Engineer: The target is antibiotic biosynthesis monooxygenase: MHAVIVSFTPQQGCADRLEALLLRQASDSLEKERHCQRFDVVRLRNENTFVLYELYRDEDAFRWHLETDHFHAFDQKSAPLVAEKKVLQGDLRQA

The starting nanobody, numbered sequentially along its chain, is: QVQLVESGGGLVQPGRSLRLSCAASGYLADFLKVAWYRQAPGKQRELVASIMVLGRTNYADSVKGRFTISRDNGKNTVYLQMNSLKPEDTAVYYCNVNFGSYWGQGTQVTVSS

Structure prediction before any mutation:
Amino acid sequence: MHAVIVSFTPQQGCADRLEALLLRQASDSLEKERHCQRFDVVRLRNENTFVLYELYRDEDAFRWHLETDHFHAFDQKSAPLVAEKKVLQGDLRQA
Amino acid sequence: QVQLVESGGGLVQPGRSLRLSCAASGYLADFLKVAWYRQAPGKQRELVASIMVLGRTNYADSVKGRFTISRDNGKNTVYLQMNSLKPEDTAVYYCNVNFGSYWGQGTQVTVSS
Repeated sequence: MHAVIVSFTPQQGCADRLEALLLRQASDSLEKERHCQRFDVVRLRNENTFVLYELYRDEDAFRWHLETDHFHAFDQKSAPLVAEKKVLQGDLRQA
Repeated sequence: QVQLVESGGGLVQPGRSLRLSCAASGYLADFLKVAWYRQAPGKQRELVASIMVLGRTNYADSVKGRFTISRDNGKNTVYLQMNSLKPEDTAVYYCNVNFGSYWGQGTQVTVSS
């Protein structure tokens, strides 16, 4: 399975608004994408940071995720709320 | 490692066009997202346009209908076609890939009479 790990650092004062958008994106992806198998949203303690753990059937399923209307809406609305975003990709070796 | 080089900036009169290029060097996987940002003196960096790995685009309201982002995966190059340029488009333009993981050094665009 294709794993995606994302970290978000919110802009000052934007953490709660960013969280709401992240939870909506998680719900939309799990509901609307046949090949999105996991979408966890983690708010780190004492770090002003969110970490997402996403699982897709394969890399093409993730590439398709980036084309969806719900991702587009999320990306547009979250852009002014985010100071830093990092995306890592890998293969799940042990579930 | 990915290195990004922007080119195509310059000084032009209002109403003219420029085409910016963002060329990647090194061994490449697909870029997930390629974006052009700009920063004018004394202002914050702003998104201008983006294109996702399968081709979906997004544009800032201020450039819709005038600017076009495109990609050529065979040449590992992303373009920003800027038509009908205005003085307020004057800025340093930066190429950014994979949601901020890699940045270019910038290319100056100046639109002046």

Analyst: All structures and binding effects here are computed by a model, not measured.

Engineer: What does the first trial, Leu54→Ala/Phe99→Ala in the binder, do?

Analyst: Predicted binding is greatly reduced. Leu54 in CDR2 rests against target Arg63 and Glu67, and Phe99 in CDR3 against target Phe71, Lys85 and Val87. The variant has no reliable pose, probably because alanine leaves one or both surfaces uncovered. The starting design remains the template.

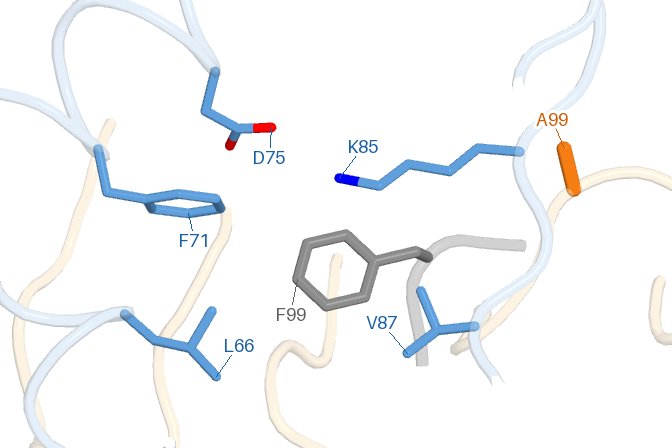
Phe99→Ala laid onto the template's pose, with the old side chain gray, the new one orange, and target residues including Phe71, Lys85 and Val87 blue. These views use one predicted model apiece and draw its polar contacts as dashes; the description keeps to bonds found in a majority of the models.

Engineer: And Leu32→Phe/Met52→Leu?

Analyst: This pair is predicted to impair binding severely. Binder Leu32 touches target Phe62, Leu66 and Gln89, while Met52 meets target Phe71. Both replacements stay hydrophobic, so shape may be the problem, but the model cannot place the variant confidently.

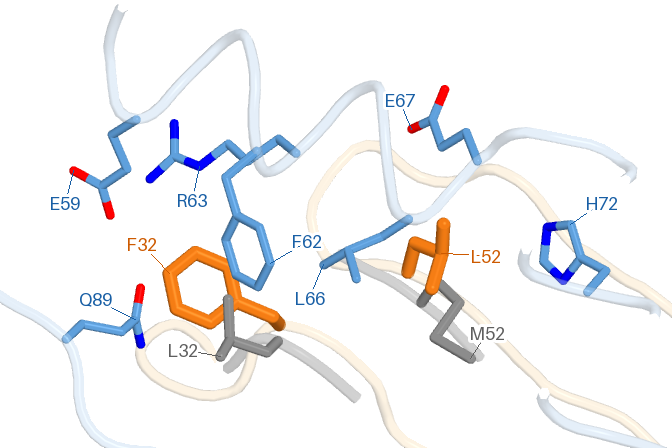
Leu32→Phe/Met52→Leu near target Phe62, Leu66, His72 and Gln89.

Engineer: What about Asp30→Glu/Met52→Val?

Analyst: Predicted binding is improved, and both replacements enter the template. Glu30 keeps the salt bridge to target Arg63, and the shorter Val52 trades target Phe71 for Leu66 and His72. Binder Gln44, Leu47 and Phe99 gain contacts with target Pro80, Asp75 and Leu66, respectively. Meanwhile, binder Leu32 loosens from target Phe62 and Leu66, and binder Arg56 loses a hydrogen bond to target Thr68's backbone. The nanobody seems to settle differently, though neither replacement can be credited alone.

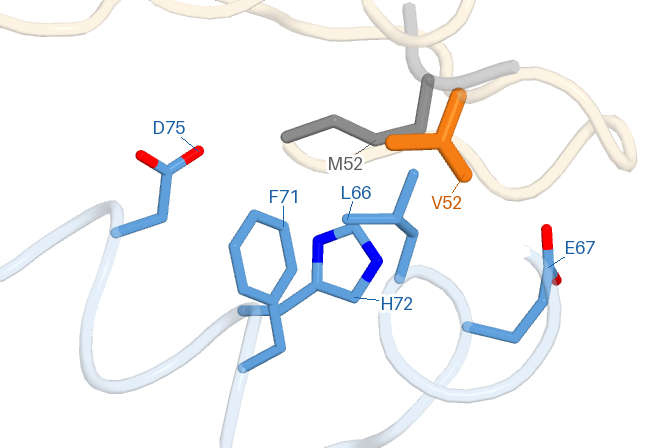
Met52→Val beside target Leu66, Phe71 and His72.

Engineer: How does Leu32→Ile/Asn58→Thr fare?

Analyst: It is much less likely to bind, by the model, and its pose is uncertain. Leu32 only grazes the target in this template, whereas Asn58 lies against target His72 and hydrogen-bonds to target Gln76. Threonine may miss that bond, or either branched side chain may fit poorly.

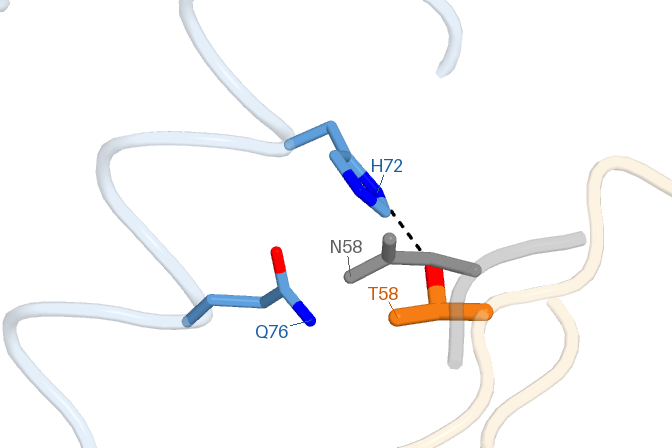
Asn58→Thr with target His72 and Gln76.

Engineer: What happens with Arg56→Gln/Phe99→Ile?

Analyst: That is computed to be highly unfavorable. Arg56 forms a salt bridge with target Asp69 and hydrogen-bonds to target Glu67, while Phe99 now contacts target Phe62, Leu66, Lys85 and Val87. Losing the charge, the broad ring or both could explain why no dependable pose emerges.

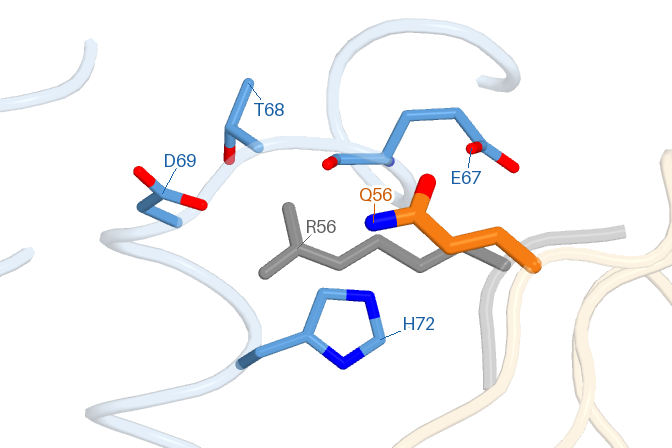
Arg56→Gln laid onto the template's pose, near target Glu67, Asp69 and His72.

Engineer: And Leu32→Glu/Phe99→Leu?

Analyst: Predicted binding is sharply reduced, with no trustworthy placement. Glutamate would bring a charge where Leu32 brushes the target's hydrophobic Phe62 and Leu66. Leucine at binder position 99 may also cover that patch less fully than a ring.

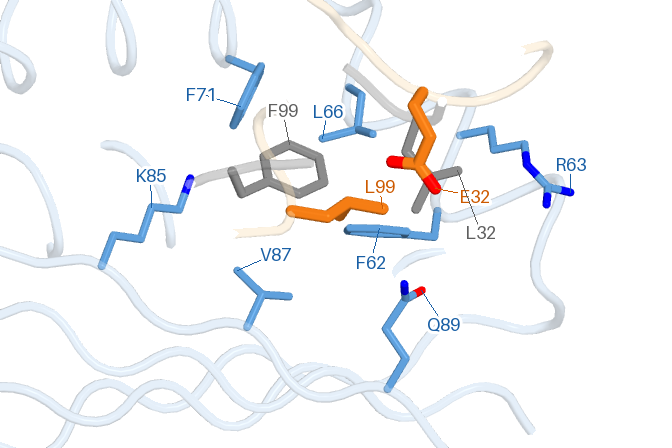
Leu32→Glu/Phe99→Leu among target Phe62, Leu66, Lys85 and Val87.

Engineer: What comes of Ala29→Ser/Lys33→Tyr?

Analyst: It is predicted to improve binding and becomes the template. Lys33 forms a salt bridge with target Asp75; Tyr33 instead hydrogen-bonds to that aspartate and lies against both it and target Phe71. Binder Leu32 regains target Leu66, while binder Val52 loses target His72. Position 29 has no steady contact before or after, so tyrosine's combination of ring and hydroxyl is the likelier explanation, though it is not isolated.

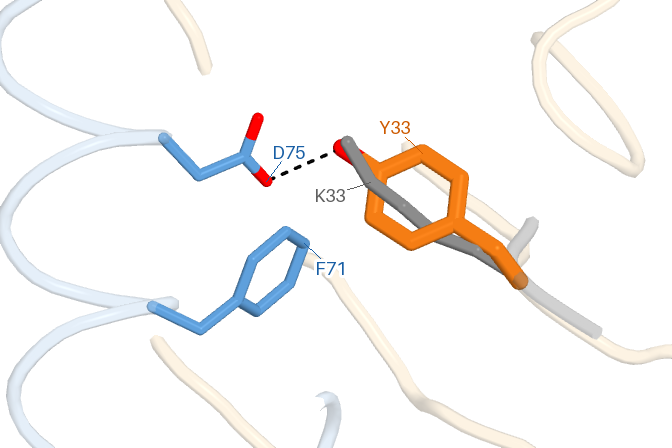
Lys33→Tyr beside target Phe71 and Asp75.

Engineer: How about Leu32→Trp/Arg56→Tyr?

Analyst: The model makes this variant far less likely to bind. In the template, Leu32 touches target Leu66, and Arg56 lies along target Glu67, Asp69 and His72. Tyrosine cannot keep the salt bridge to Asp69, but without a credible pose, each replacement's share is unclear.

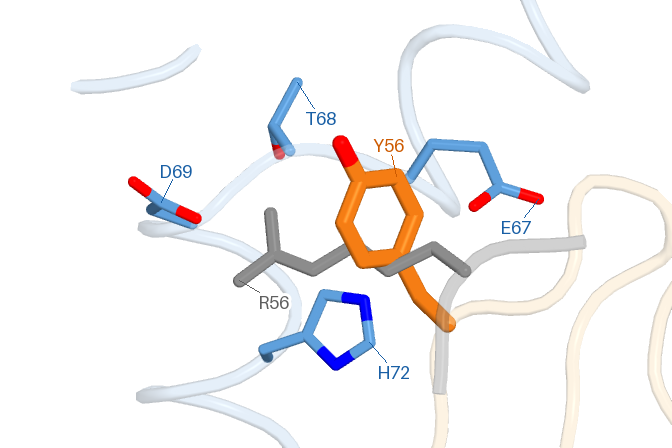
Arg56→Tyr near target Glu67, Asp69 and His72.

Engineer: And Arg56→His/Asn58→Leu?

Analyst: Predicted binding is greatly reduced, and the complex is uncertain. Histidine is shorter than arginine and mostly neutral, a poorer partner for target Asp69. Leucine's side chain cannot hydrogen-bond to target Gln76, so CDR2 probably loses polar anchoring at both positions.

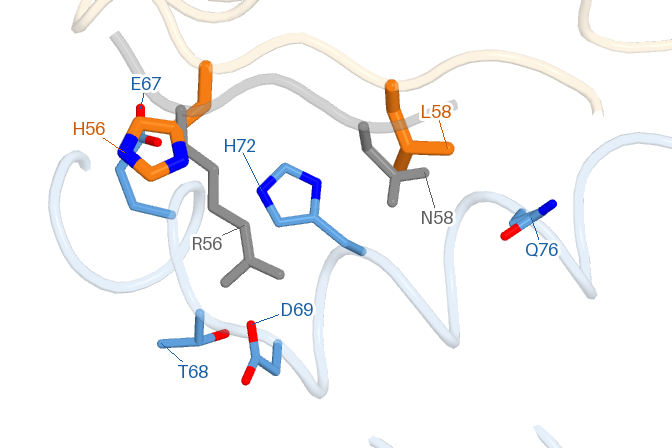
Arg56→His/Asn58→Leu with target Asp69, His72 and Gln76.

Engineer: What does Leu32→Trp/Val34→Ala do?

Analyst: It is computed to be favorable, and both replacements are carried forward. Where Leu32 touches target Leu66, Trp32 spreads across target Glu59, Phe62, Arg63 and Gln89. The gain comes despite binder Glu30 nearing the like-charged target Glu59, and binder Gln44 losing a hydrogen bond to target Pro80's backbone. The large ring plausibly helps, while Ala34, which like Val34 has no steady target contact, may act indirectly. Tryptophan's earlier poor showing could therefore reflect the loss of Arg56 or the absence of Ala34.

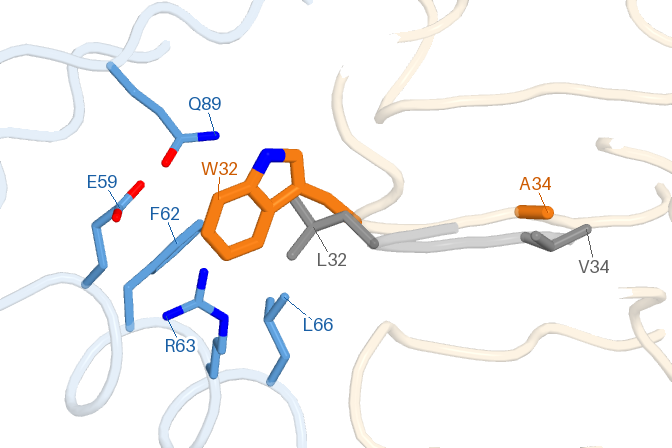
Leu32→Trp/Val34→Ala with target Glu59, Phe62, Arg63 and Gln89.

Engineer: What about Trp32→His/Tyr33→Met?

Analyst: These are predicted to impair binding heavily, leaving no convincing pose. Histidine probably covers less of the patch around target Phe62 than tryptophan does. Methionine lacks both the ring that meets target Phe71 and the hydroxyl for target Asp75.

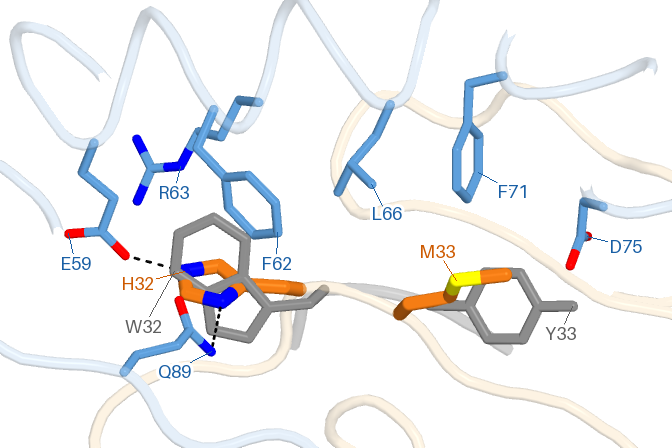
Trp32→His/Tyr33→Met near target Phe62, Phe71 and Asp75.

Engineer: And Ser50→Asp/Leu54→Phe?

Analyst: Binding is much less likely, by the model, which cannot settle on a pose. Ser50 skims target His72 and Asp75, so aspartate there may be repelled by Asp75. Leu54 fits against target Arg63, Trp64 and Glu67, where phenylalanine may be too bulky.

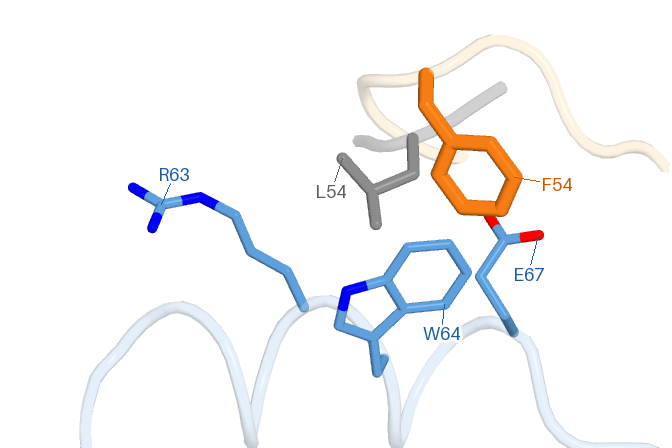
Leu54→Phe laid onto the template's pose, beside target Arg63, Trp64 and Glu67.

Engineer: How does Tyr59→Leu/Phe99→Tyr compare?

Analyst: Predicted binding is reduced. Binder position 59 only brushes target Gln76 either way. Tyr99 keeps target Lys85 and Val87 and adds hydrogen bonds to target Asp75 and Lys85, but loses target Leu66. Binder Trp32 also exchanges target Arg63 and Gln89 for Val87. The new bonds may not repay the lost packing, though Leu59 could contribute too.

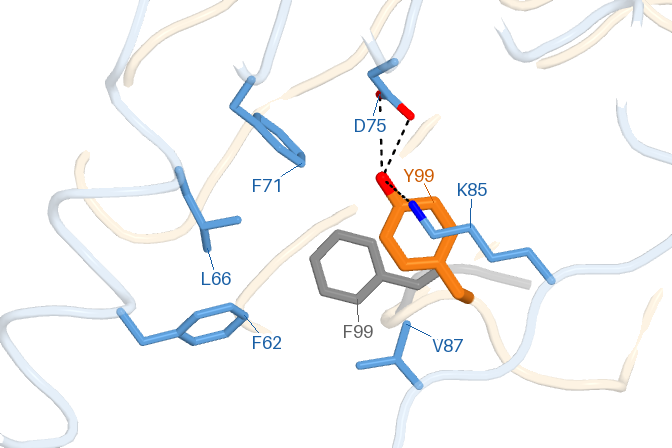
Phe99→Tyr among target Leu66, Asp75, Lys85 and Val87.

Engineer: What follows from Leu28→Ile/Trp32→Leu?

Analyst: The pair is computed to be unfavorable. Neither residue at binder position 28 contacts the target steadily. Leu32 merely grazes target Leu66 and Gln89, giving up tryptophan's broad footprint, although binder Glu30 no longer sits close to target Glu59. Since Ala34 is still present, this supports a role for Trp32 without fully isolating it.

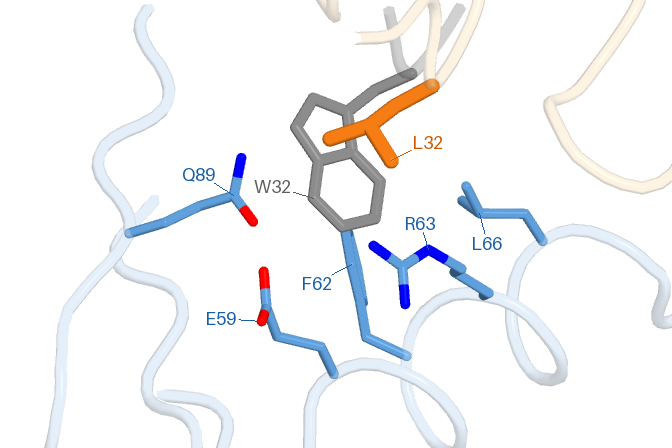
Trp32→Leu near target Glu59, Phe62, Leu66 and Gln89.

Engineer: And Trp32→Tyr/Val52→Leu?

Analyst: Predicted binding is steeply reduced, with no reliable structure. Val52 sits against target Leu66 and His72 in this template, where leucine may crowd, and tyrosine offers less surface than Trp32. Both trials with Leu52 also alter binder position 32, so the causes stay entangled.

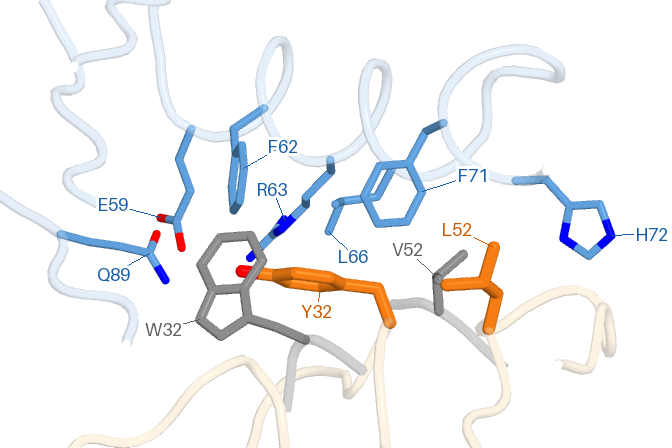
Trp32→Tyr/Val52→Leu with target Phe62, Arg63, Leu66 and His72.

Engineer: How about Gly55→Tyr/Asn58→Ser?

Analyst: That is predicted to impair binding greatly, and the placement is unresolved. Gly55 lightly touches target Glu67, and a bulky ring there could distort the CDR2 turn. Serine may be too short to keep Asn58's hydrogen bond to target Gln76.

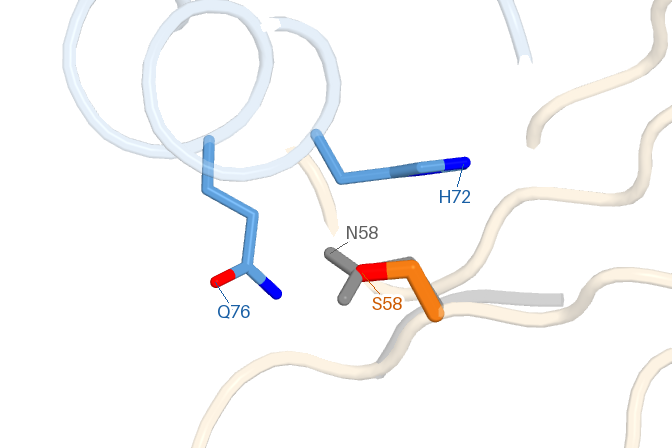
Asn58→Ser beside target His72 and Gln76.

Engineer: What does Glu30→His/Phe99→Tyr give?

Analyst: It is computed to be strongly unfavorable. Histidine would remove the like-charge pairing with target Glu59, yet no firm pose results. Tyrosine's hydroxyl may disturb Phe99's fit against target Leu66, Lys85 and Val87, but the contacts do not explain the size of the drop.

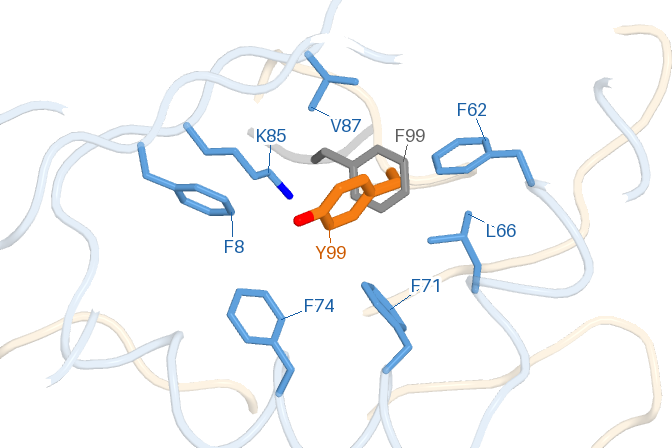
Phe99→Tyr among target Phe62, Leu66, Phe71 and Val87.

Engineer: Which design is best overall?

Analyst: The one carrying Ala29→Ser/Asp30→Glu/Leu32→Trp/Lys33→Tyr/Val34→Ala/Met52→Val. Its predicted binding is greatly improved over the start, and its interface is confidently modelled. Its sequence is: QVQLVESGGGLVQPGRSLRLSCAASGYLSEFWYAAWYRQAPGKQRELVASIVVLGRTNYADSVKGRFTISRDNGKNTVYLQMNSLKPEDTAVYYCNVNFGSYWGQGTQVTVSS

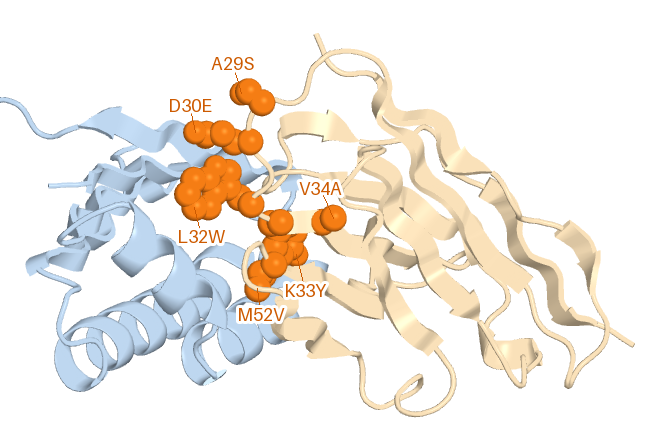
The whole final complex, with the target pale blue, the binder pale orange, and side chains that differ from the start as orange spheres.

Engineer: What does this target want from a binder?

Analyst: The predictions favor aromatic rings over its helical face and neighboring strand. Binder Trp32 spans target Glu59, Phe62, Arg63 and Gln89; binder Tyr33 meets target Phe71 and hydrogen-bonds to target Asp75; and binder Phe99 covers target Leu66, Lys85 and Val87.

In CDR2, they favor compact Val52 against target Leu66 and His72, aliphatic Val53 and Leu54 along target Arg63, positive Arg56 for target Asp69, and the Asn58 amide for target Gln76. The binder's framework residues Gln44 and Leu47 extend the interface to target Pro80, Asp75 and Gln76.

They disfavor binders that shrink those rings, add a hydroxyl at 99, remove the charge at 56 or the amide at 58, enlarge 52, 54 or 55, or put an acid at 50. Because every trial pairs two replacements, each single-position preference remains an inference.